Scientist: The target is the small ribosomal subunit protein bS6 from Alphaproteobacteria, with this sequence: MPNYEHVFICRQDLTSAQAETIAEEFKGTLIDNGGKVFGTEYWGLRSIAYRMNKNRKGHYFMFKSESNSKAVAEMERLMNIHEDIMRFLTIKVKEHADGDSIMMNNKSKDDEERV

The starting nanobody, numbered sequentially along the chain, is: QVQLVESGGGSVQAGGSLRLSCAASGQTLSNYNIGWFRQAPGKEREGVAALIPGLDLLYYADSVKGRFTVSLDNAKNTVYLQMNSLKPEDTALYYCAAQEIRPGVRFDPGDFDYWGQGTQVTVSA

Predicted complex (target, then binder):
Amino acid sequence: MPNYEHVFICRQDLTSAQAETIAEEFKGTLIDNGGKVFGTEYWGLRSIAYRMNKNRKGHYFMFKSESNSKAVAEMERLMNIHEDIMRFLTIKVKEHADGDSIMMNNKSKDDEERV
Amino acid sequence: QVQLVESGGGSVQAGGSLRLSCAASGQTLSNYNIGWFRQAPGKEREGVAALIPGLDLLYYADSVKGRFTVSLDNAKNTVYLQMNSLKPEDTALYYCAAQEIRPGVRFDPGDFDYWGQGTQVTVSA
């Protein structure tokens, strides 16, 4: 099965615990549709858009998966209609990097990076 | 709609550098997700790097990470791809592409709406 990285942003007025519950629900969606989830990262409450006021923020999550295209499509469908999800991004990757992503090291926005 | 024109391609020896430009007209690029893609002869078009303003994030393919840098000049409405430490494997036709910002994004050629005509990069051994 292909490997993916999934980034999504929950609205800022949730607590981190509420946002984590949402992340667990989406990981469950992948698993229930035959996917595997290998790691989850919470990147914190961060600014979310070039075009938006810097005062707009969201809870950023990233998780790594090995999944089929149907399971990913179903999760994306649910994210797209979920009232608490502001944005999401799916990236197909060749393999998952070991260890934490660079975002877990609290780098400045100018040094932001992803696989 | 937005119109994209790439420039800056050329021939260079391995280890060299090139900077590609993607100039836009008709619309402001800061309102789009912007990707650089490349296609070598006989291969599928592949993602190289992306600027995703809606996520305040930059993406690079593993094959170019640490060597390529994407930047946006809002005043010139131009996206750049700085390519350093070039390898023969980087030889390809390079495209810039744009998609309108929306809640869900997939970094895949099929999800980009606007494309330039491409600029050739050739890296000799």
């Amino acid at each position: 099965m292909p490997n993916y990285e999934h980034v999504f942003i929950c609205r800022q007025d949730l607590t981190s615990a509420q946002a984590e519950t949402i992340a667990e629900e989406f990981k469950g969606t992948l698993i229930d549709n035959g996917g595997k989830v290998f790691g989850t990262e919470y990147w914190g409450l961060r600014s979310i858009a070039y075009r938006m006021n810097k005062n707009r923020k969201g809870h950023y999550f990233m998780f790594k998966s090995e999944s089929n295209s149907k399971a990913v499509a179903e999760m994306e469908r649910l994210m797209n209609i979920h009232e608490d999800i502001m944005r999401f991004l799916t990236i197909k990757v060749k393999e998952h990097a070991d260890g934490d992503s660079i975002m877990m090291n609290n780098k400045s926005k100018d040094d932001e990076e992803r696989v | 709609q937005v119109q994209l024109v790439e420039s800056g391609g050329g021939s260079v020896q391995a280890g060299g550098s090139l900077r590609l430009s993607c100039a836009a007209s008709g619309q402001t690029l800061s309102n789009y997700n912007i990707g650089w893609f490349r296609q070598a002869p006989g291969k599928e078009r592949e993602g190289v790097a992306a600027l995703i303003p809606g996520l305040d994030l930059l993406y690079y393919a593993d094959s170019v990470k640490g060597r390529f840098t994407v930047s946006l000049d809002n005043a010139k409405n131009t996206v750049y791809l700085q390519m350093n430490s070039l390898k023969p494997e980087d030889t390809a036709l390079y495209y810039c592409a744009a998609q309108e910002i929306r809640p869900g994004v997939r970094f895949d050629p099929g999800d980009f709406d606007y494309w330039g005509q491409g600029t050739q990069v050739t890296v000799s051994a």

Colleague: Every structure and binding outcome we discuss is a computational prediction, not a measurement.

Scientist: The first mutation is P103K, in the binder's CDR3. The starting design has no reliable modelled pose, so the proline has no contacts to list. Does the variant show enhanced predicted affinity?

Colleague: Yes, greatly enhanced, and it becomes the running best. The lysine hydrogen-bonds to the backbone of target M79, N80, H82 and I85, where a helix runs into a loop, and lies against N80, I85, M86 and F88. Its own backbone pairs with target F88. The amine probably suits the carbonyl oxygens exposed at the helix end, and unlike proline, lysine has a backbone NH to donate.

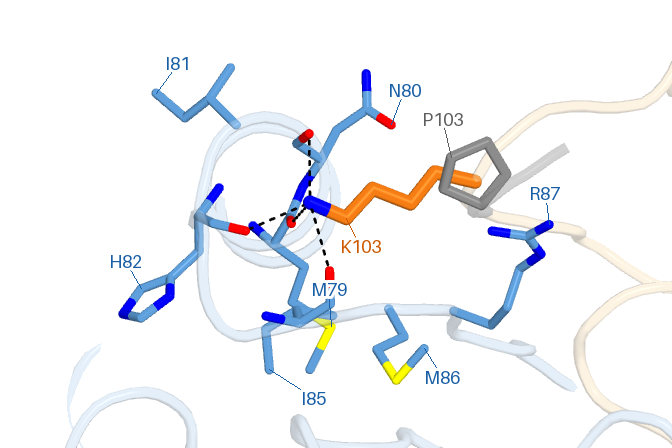
P103K beside target M79, N80, H82 and I85, with the old side chain gray, the new one orange and target residues blue. Here and below, any dashes link polar atoms that lie close in one sampled model; only those that persist from model to model count as bonds in the text.

Scientist: Next come P53K, G54T and L55F in CDR2. P53 grazes target R87, and G54 grazes I48 and R87. L55 rests on target I9 and R87, with a backbone hydrogen bond to Y60. Is this variant expected to keep, gain or lose binding?

Colleague: It is likely to gain a great deal, and all three mutations carry forward. F55 spreads over target V7, F8, I9, Y60, R87, F88 and L89, a largely hydrophobic patch of sheet. T54 leans on target R87, while K53 only brushes Y50. Fuller coverage of the sheet may help, but no single mutation can take the credit.

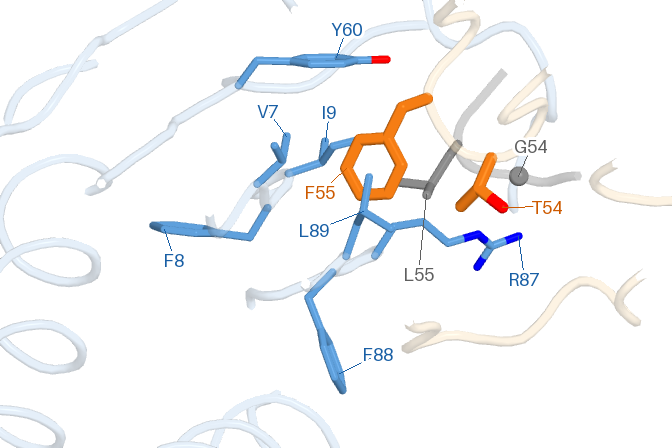
L55F and G54T with target V7, I9, Y60, R87 and L89.

Scientist: Take F55I with R102E and G104I in CDR3. F55 covers that patch, while R102 and G104 just skim target R87 and F88, respectively. Is this a stronger binder in the model?

Colleague: No, it is predicted to be far weaker. I55 retains target V7, I9 and L89 and makes a backbone bond to Y60, and E102 still skims R87. I104 presses on target E76, N80 and F88, while the binder's K103 loses its packing on F88. Crowding beside the lysine is one possible cause.

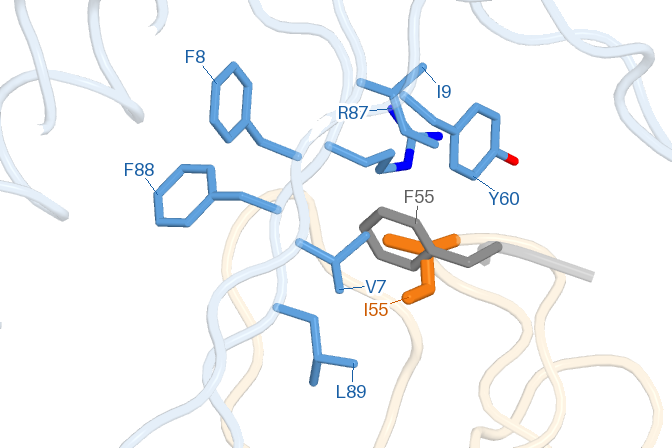
F55I with target V7, I9, Y60 and L89.

Scientist: The binder's I52, in CDR2, sits on target L89, and R106, in CDR3, forms a salt bridge with target E76. Is it true that I52K with R106K is predicted to bind more poorly than the running best?

Colleague: Yes, much more poorly. K106 keeps the salt bridge and adds contact with target T90. But K52 finds no stable partner, and the binder's F55 slips off target F8 and Y60. I suspect the charged lysine is a poor replacement for a hydrophobic contact with L89.

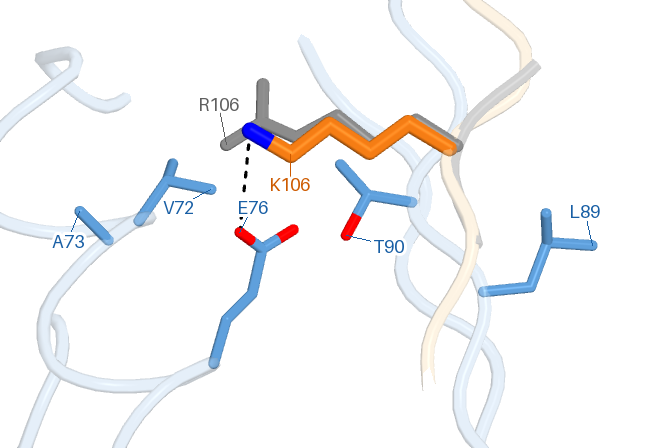
R106K with target E76 and T90.

Scientist: In CDR3, I101 touches target Y50, and K103 holds the helix end. Is I101V with K103R expected to be affinity-enhancing or affinity-reducing?

Colleague: Expected to be reducing. V101 still touches target Y50. R103 keeps the hydrogen bonds and the contact with target N80, but no longer nestles against I85, M86 and F88. The broad, flat tip of arginine may fit this site less snugly, though the valine could also contribute.

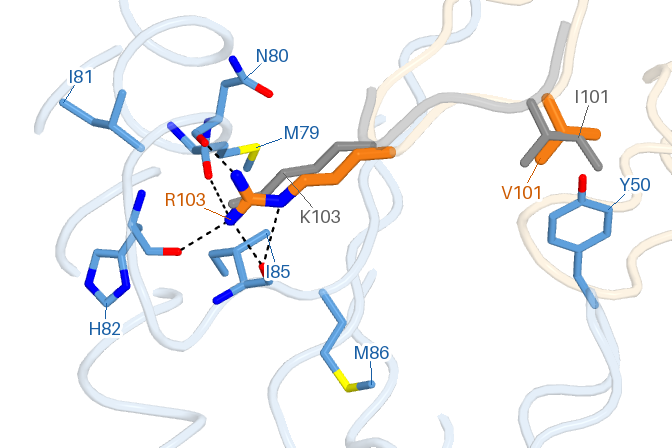
K103R and I101V with target Y50, M79, N80, H82, I85 and M86.

Scientist: N31, in CDR1, hydrogen-bonds to target Y50, and F55 lies on the sheet. Would N31S with F55Y count as an affinity-maturing change in the predictions?

Colleague: No, it erodes predicted affinity. S31 has no lasting contact. Y55 keeps the patch except for target F8, and hydrogen-bonds to the backbone of F88 and L89. The cost could come from the lost Y50 bond, from burying a hydroxyl in greasy surroundings, or both.

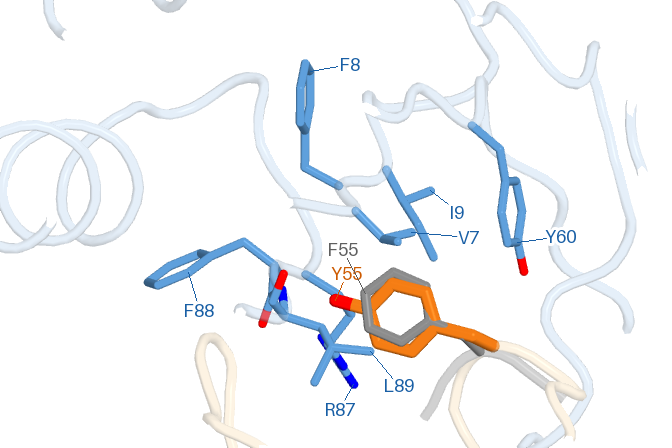
F55Y with target V7, F8, I9, F88 and L89.

Scientist: D56, in CDR2, makes only glancing contact with target A49. Does the D56N variant show enhanced predicted affinity over the running best?

Colleague: No, it is comparable, so it isn't kept. N56 brushes target S47 and Y60, and the binder's L57 loses contact with target W43. The negative charge seems to matter little in this pose.

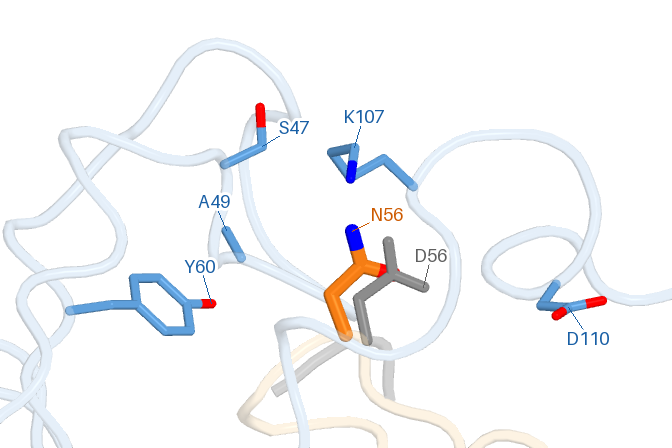
D56N with target S47, A49 and Y60.

Scientist: The backbone of V105, in CDR3, pairs with target F88 and T90, like one strand alongside another. Is V105Y expected to keep, gain or lose binding?

Colleague: Likely to lose binding. The backbone bonds survive, but the tyrosine gains no steady contact, and the binder's F55 loses target F8. The large ring may disturb nearby packing, although the contacts don't settle that.

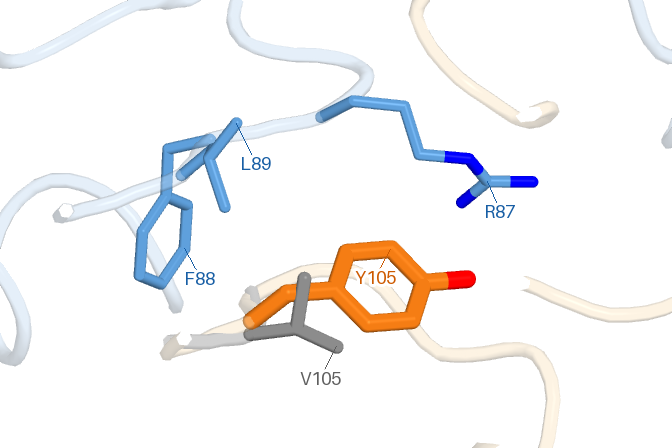
V105Y with target R87, F88 and L89.

Scientist: Along the same stretch, F107 pairs its backbone with target T90 and rests on I91, while V105 bonds to F88 and T90. Is the V105L and F107R variant predicted to be a stronger binder?

Colleague: No, a much weaker one. L105 keeps its backbone bonds, but R107 hardly reaches target T90 or I91. The binder's I52, T54 and F55 also lose target L89, R87 and F8, respectively. Replacing the aromatic ring with a charge plausibly loosens both loops, though the leucine may share the blame.

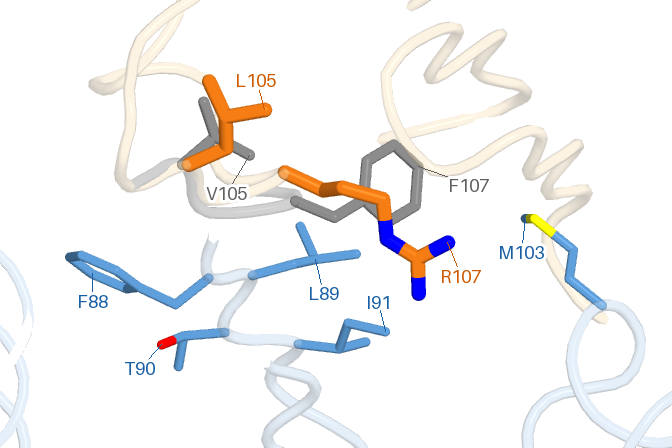
V105L and F107R with target F88, L89, T90 and I91.

Scientist: Y59, in CDR2, lies on target I91, and R106 bridges to target E76. Am I right to suspect that Y59L with R106K binds more poorly in the model?

Colleague: No, predicted binding is comparable, and the running best stands. L59 still covers target I91, and K106 keeps the salt bridge. Either positive residue appears to serve at 106, which points to I52K as the likely problem in the earlier pair.

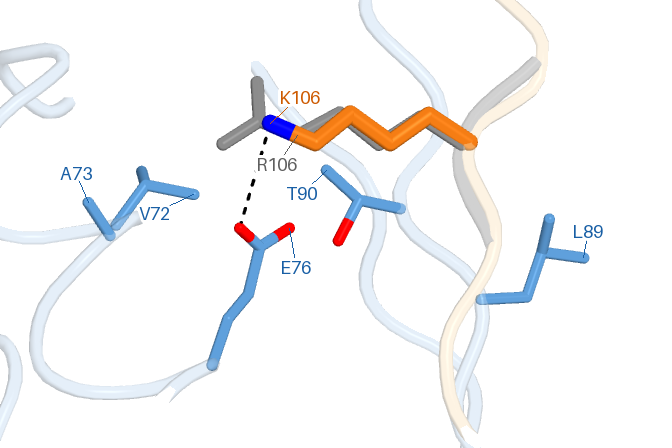
R106K with target A73, E76 and T90.

Scientist: L58, in CDR2, has no consistent target contact. Is L58Y expected to enhance or reduce affinity?

Colleague: Expected to do neither, so leucine stays. The tyrosine finds no consistent partner either, which presumably explains why the extra size makes little difference.

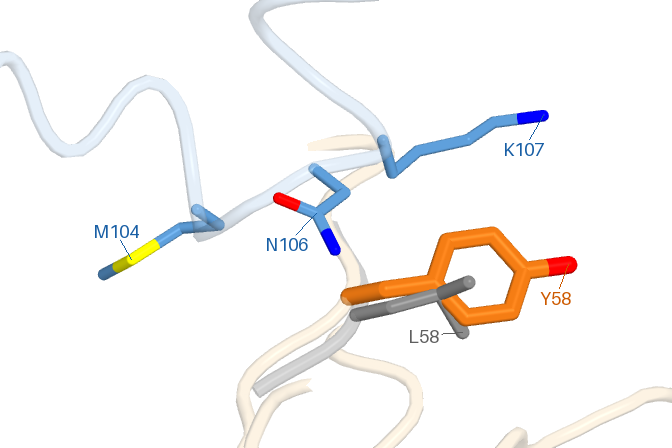
L58Y with target M104, N106 and K107.

Scientist: Consider F55L with V105I. F55 spans the sheet patch, and V105 pairs with target F88 and T90. Would that mature the predicted affinity?

Colleague: No, it stays about flat, and neither mutation is kept. L55 covers less, touching target V7, I9, R87 and L89, with a backbone bond to Y60. I105 keeps the pairing and adds contact with target L89. That may offset the smaller residue at 55, or the ring may simply be dispensable. Either way, the earlier large gain can't be assigned to phenylalanine alone.

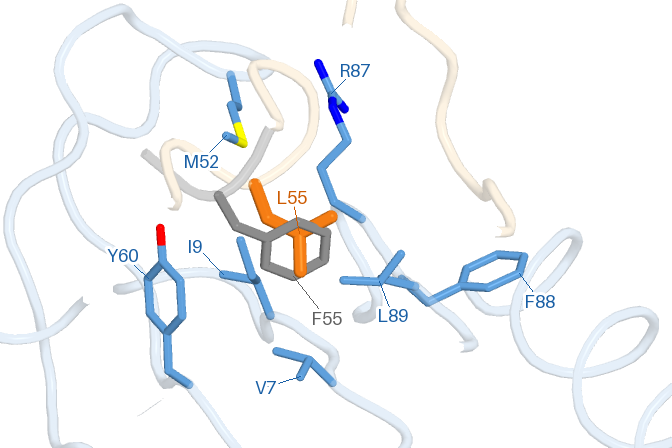
F55L with target V7, I9, Y60, R87 and L89.

Scientist: Now G104I by itself, where the glycine just skims target F88. Does this variant show enhanced predicted affinity over the running best?

Colleague: No, it is sharply diminished. The isoleucine contacts target E76, M79, N80 and F88, yet the binder's K103 again loses its packing on F88. Glycine probably lets the loop lie close to the helix, whereas a branched side chain disturbs the lysine's fit. This mutation could by itself explain the earlier loss with F55I and R102E.

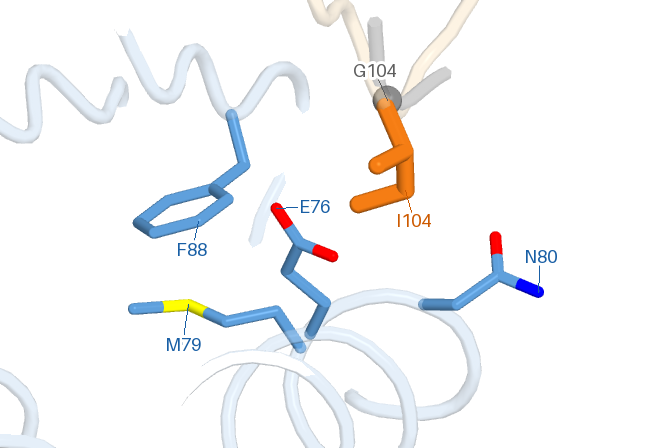
G104I with target E76, M79, N80 and F88.

Scientist: The binder's I101 rests on target Y50. Is I101E expected to keep, gain or lose binding?

Colleague: Likely to keep it, with no change to the running best. The glutamate leaves target Y50 and lies against R51, forming a salt bridge. One interaction seems to replace another of similar worth.

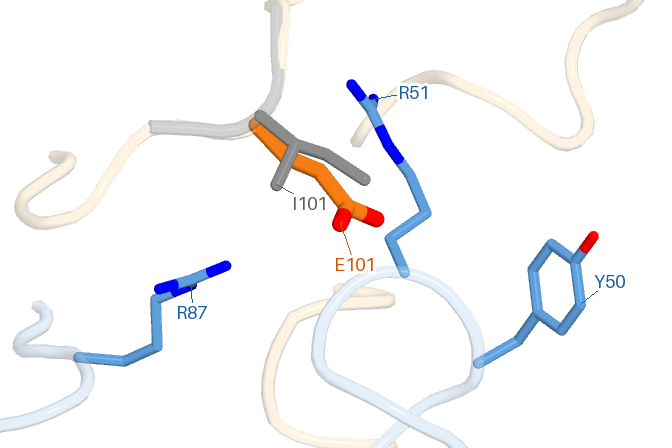
I101E with target Y50, R51 and R87.

Scientist: Next are D56G, R102N and K103R. D56 and R102 lightly touch target A49 and R87, respectively, and K103 occupies the helix end. Is this a stronger binder by prediction?

Colleague: No, it is far weaker, and the pose moves. G56 and N102 make no stable contacts, and the binder's I101 leaves target Y50. R103 again keeps the hydrogen bonds but loses packing on target I85, M86 and F88. That supports a preference for lysine, though arginine never appears alone.

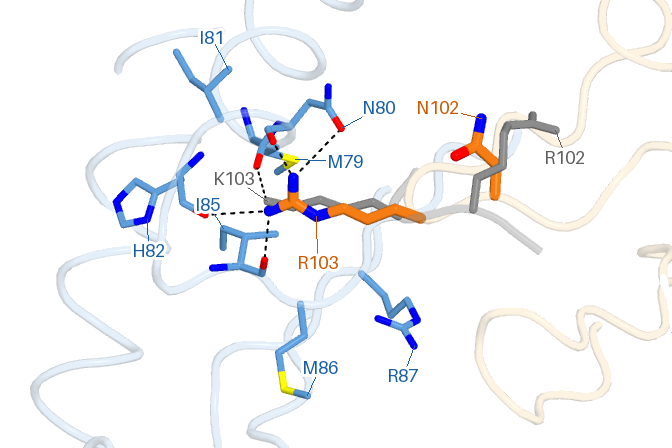
K103R and R102N with target M79, N80, H82, I85 and R87.

Scientist: L57, in CDR2, sits against the target's W43 and M103. Is it true that L57R is predicted to bind more poorly than the running best?

Colleague: Yes, it is. The arginine gives up both partners for target Y60, and the binder's I101 loses target Y50. Tryptophan and methionine probably suit a nonpolar neighbor better than a charged one.

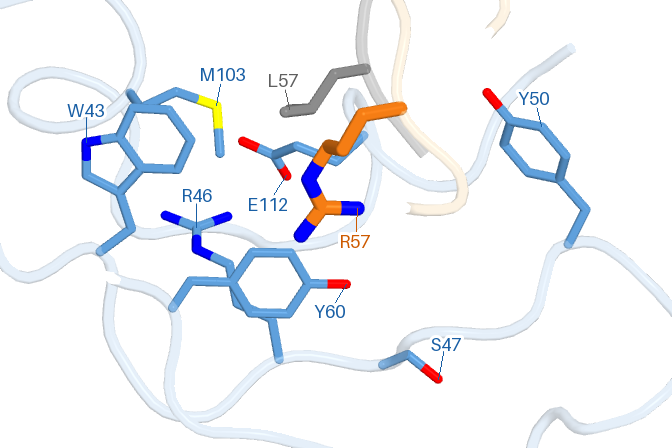
L57R with target W43, Y60 and M103.

Scientist: I52 rests on target L89, and D56 grazes target A49. Is I52F with D56N expected to be affinity-enhancing or affinity-reducing?

Colleague: Expected to be enhancing, and the pair joins the running best. F52 stays on target L89, while N56 hydrogen-bonds to the backbone of S47 and lies against I48. The pose shifts: the binder's V105 gains target L89, F55 stops packing against target F8 and Y60, and L57 leaves target W43. Since D56N alone changes little, the larger ring may reseat CDR2 so that the asparagine can bond, but I52F is untested alone.

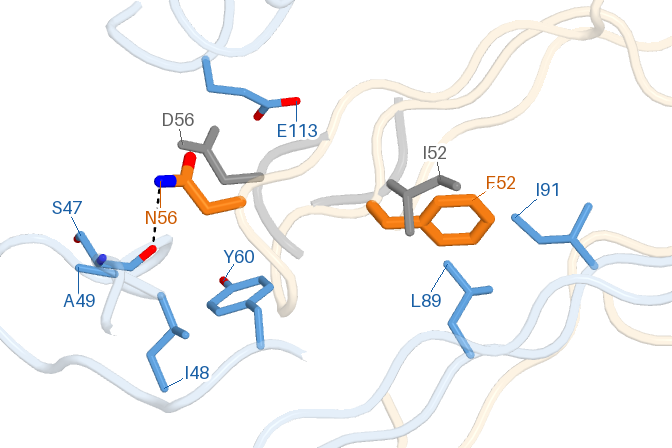
D56N and I52F with target S47, I48 and L89.

Scientist: In this pose, the binder's K53 lies on target Y50, and Y59 on target I91. Would K53N with Y59W be an affinity-maturing change in the model?

Colleague: No, predicted affinity stays about level, so neither is kept. W59 retains target I91 and adds a hydrogen bond to E5, while N53 leaves Y50 and only brushes A49. The gain and loss may cancel.

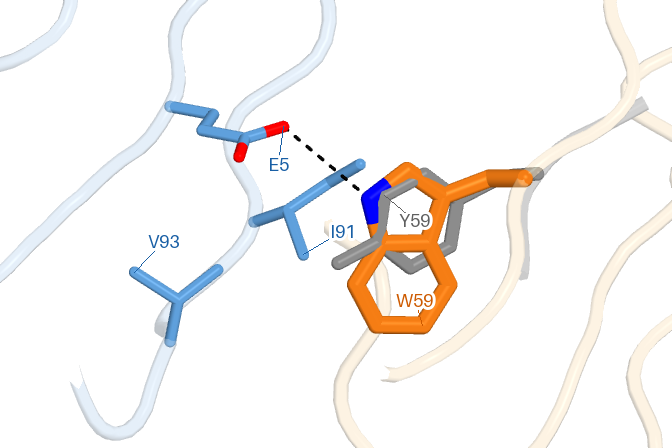
Y59W with target E5, I91 and V93.

Scientist: Which design is best overall?

Colleague: The one carrying I52F, P53K, G54T, L55F, D56N and P103K. It has a confidently modelled interface and is predicted to bind far better than the start. Its sequence is: QVQLVESGGGSVQAGGSLRLSCAASGQTLSNYNIGWFRQAPGKEREGVAALFKTFNLLYYADSVKGRFTVSLDNAKNTVYLQMNSLKPEDTALYYCAAQEIRKGVRFDPGDFDYWGQGTQVTVSA

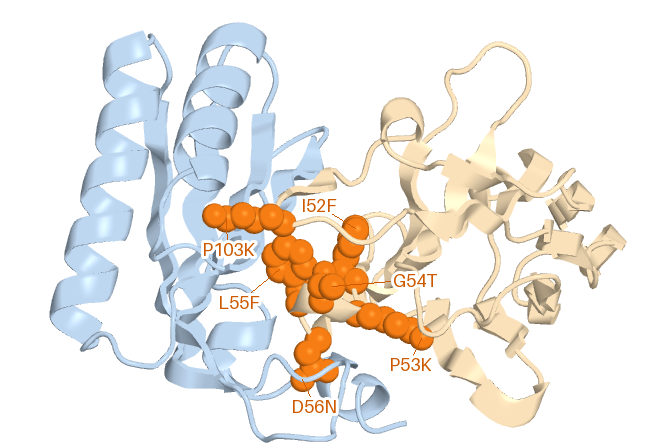
The final complex, with the target pale blue, the binder pale orange and side chains that differ from the start as orange spheres.

Scientist: What does this target want from a binder?

Colleague: The predictions favor a CDR3 that pairs with the target strand at F88 and T90, using the backbone of binder residues 103, 105 and 107. They favor lysine at 103 for the helix end, glycine at 104, a compact hydrophobic residue at 105, a positive charge at 106 facing target E76, and phenylalanine at 107 against target I91.

In CDR2, they favor hydrophobic residues at 52 and 55 over target V7, I9 and L89, with asparagine at 56 reaching target S47 when 52 is phenylalanine. Binder positions 58, 59 and 101 look tolerant. The final model also has a salt bridge from framework E46 to target K94.

The predictions argue against bulk at 104, tyrosine at 105 and arginine at 57. With less certainty, since these came with other mutations, they disfavor a positive charge at 52 or 107 and arginine at 103. Extra contacts do not reliably improve predicted binding, especially when they disturb the fit of the binder's K103.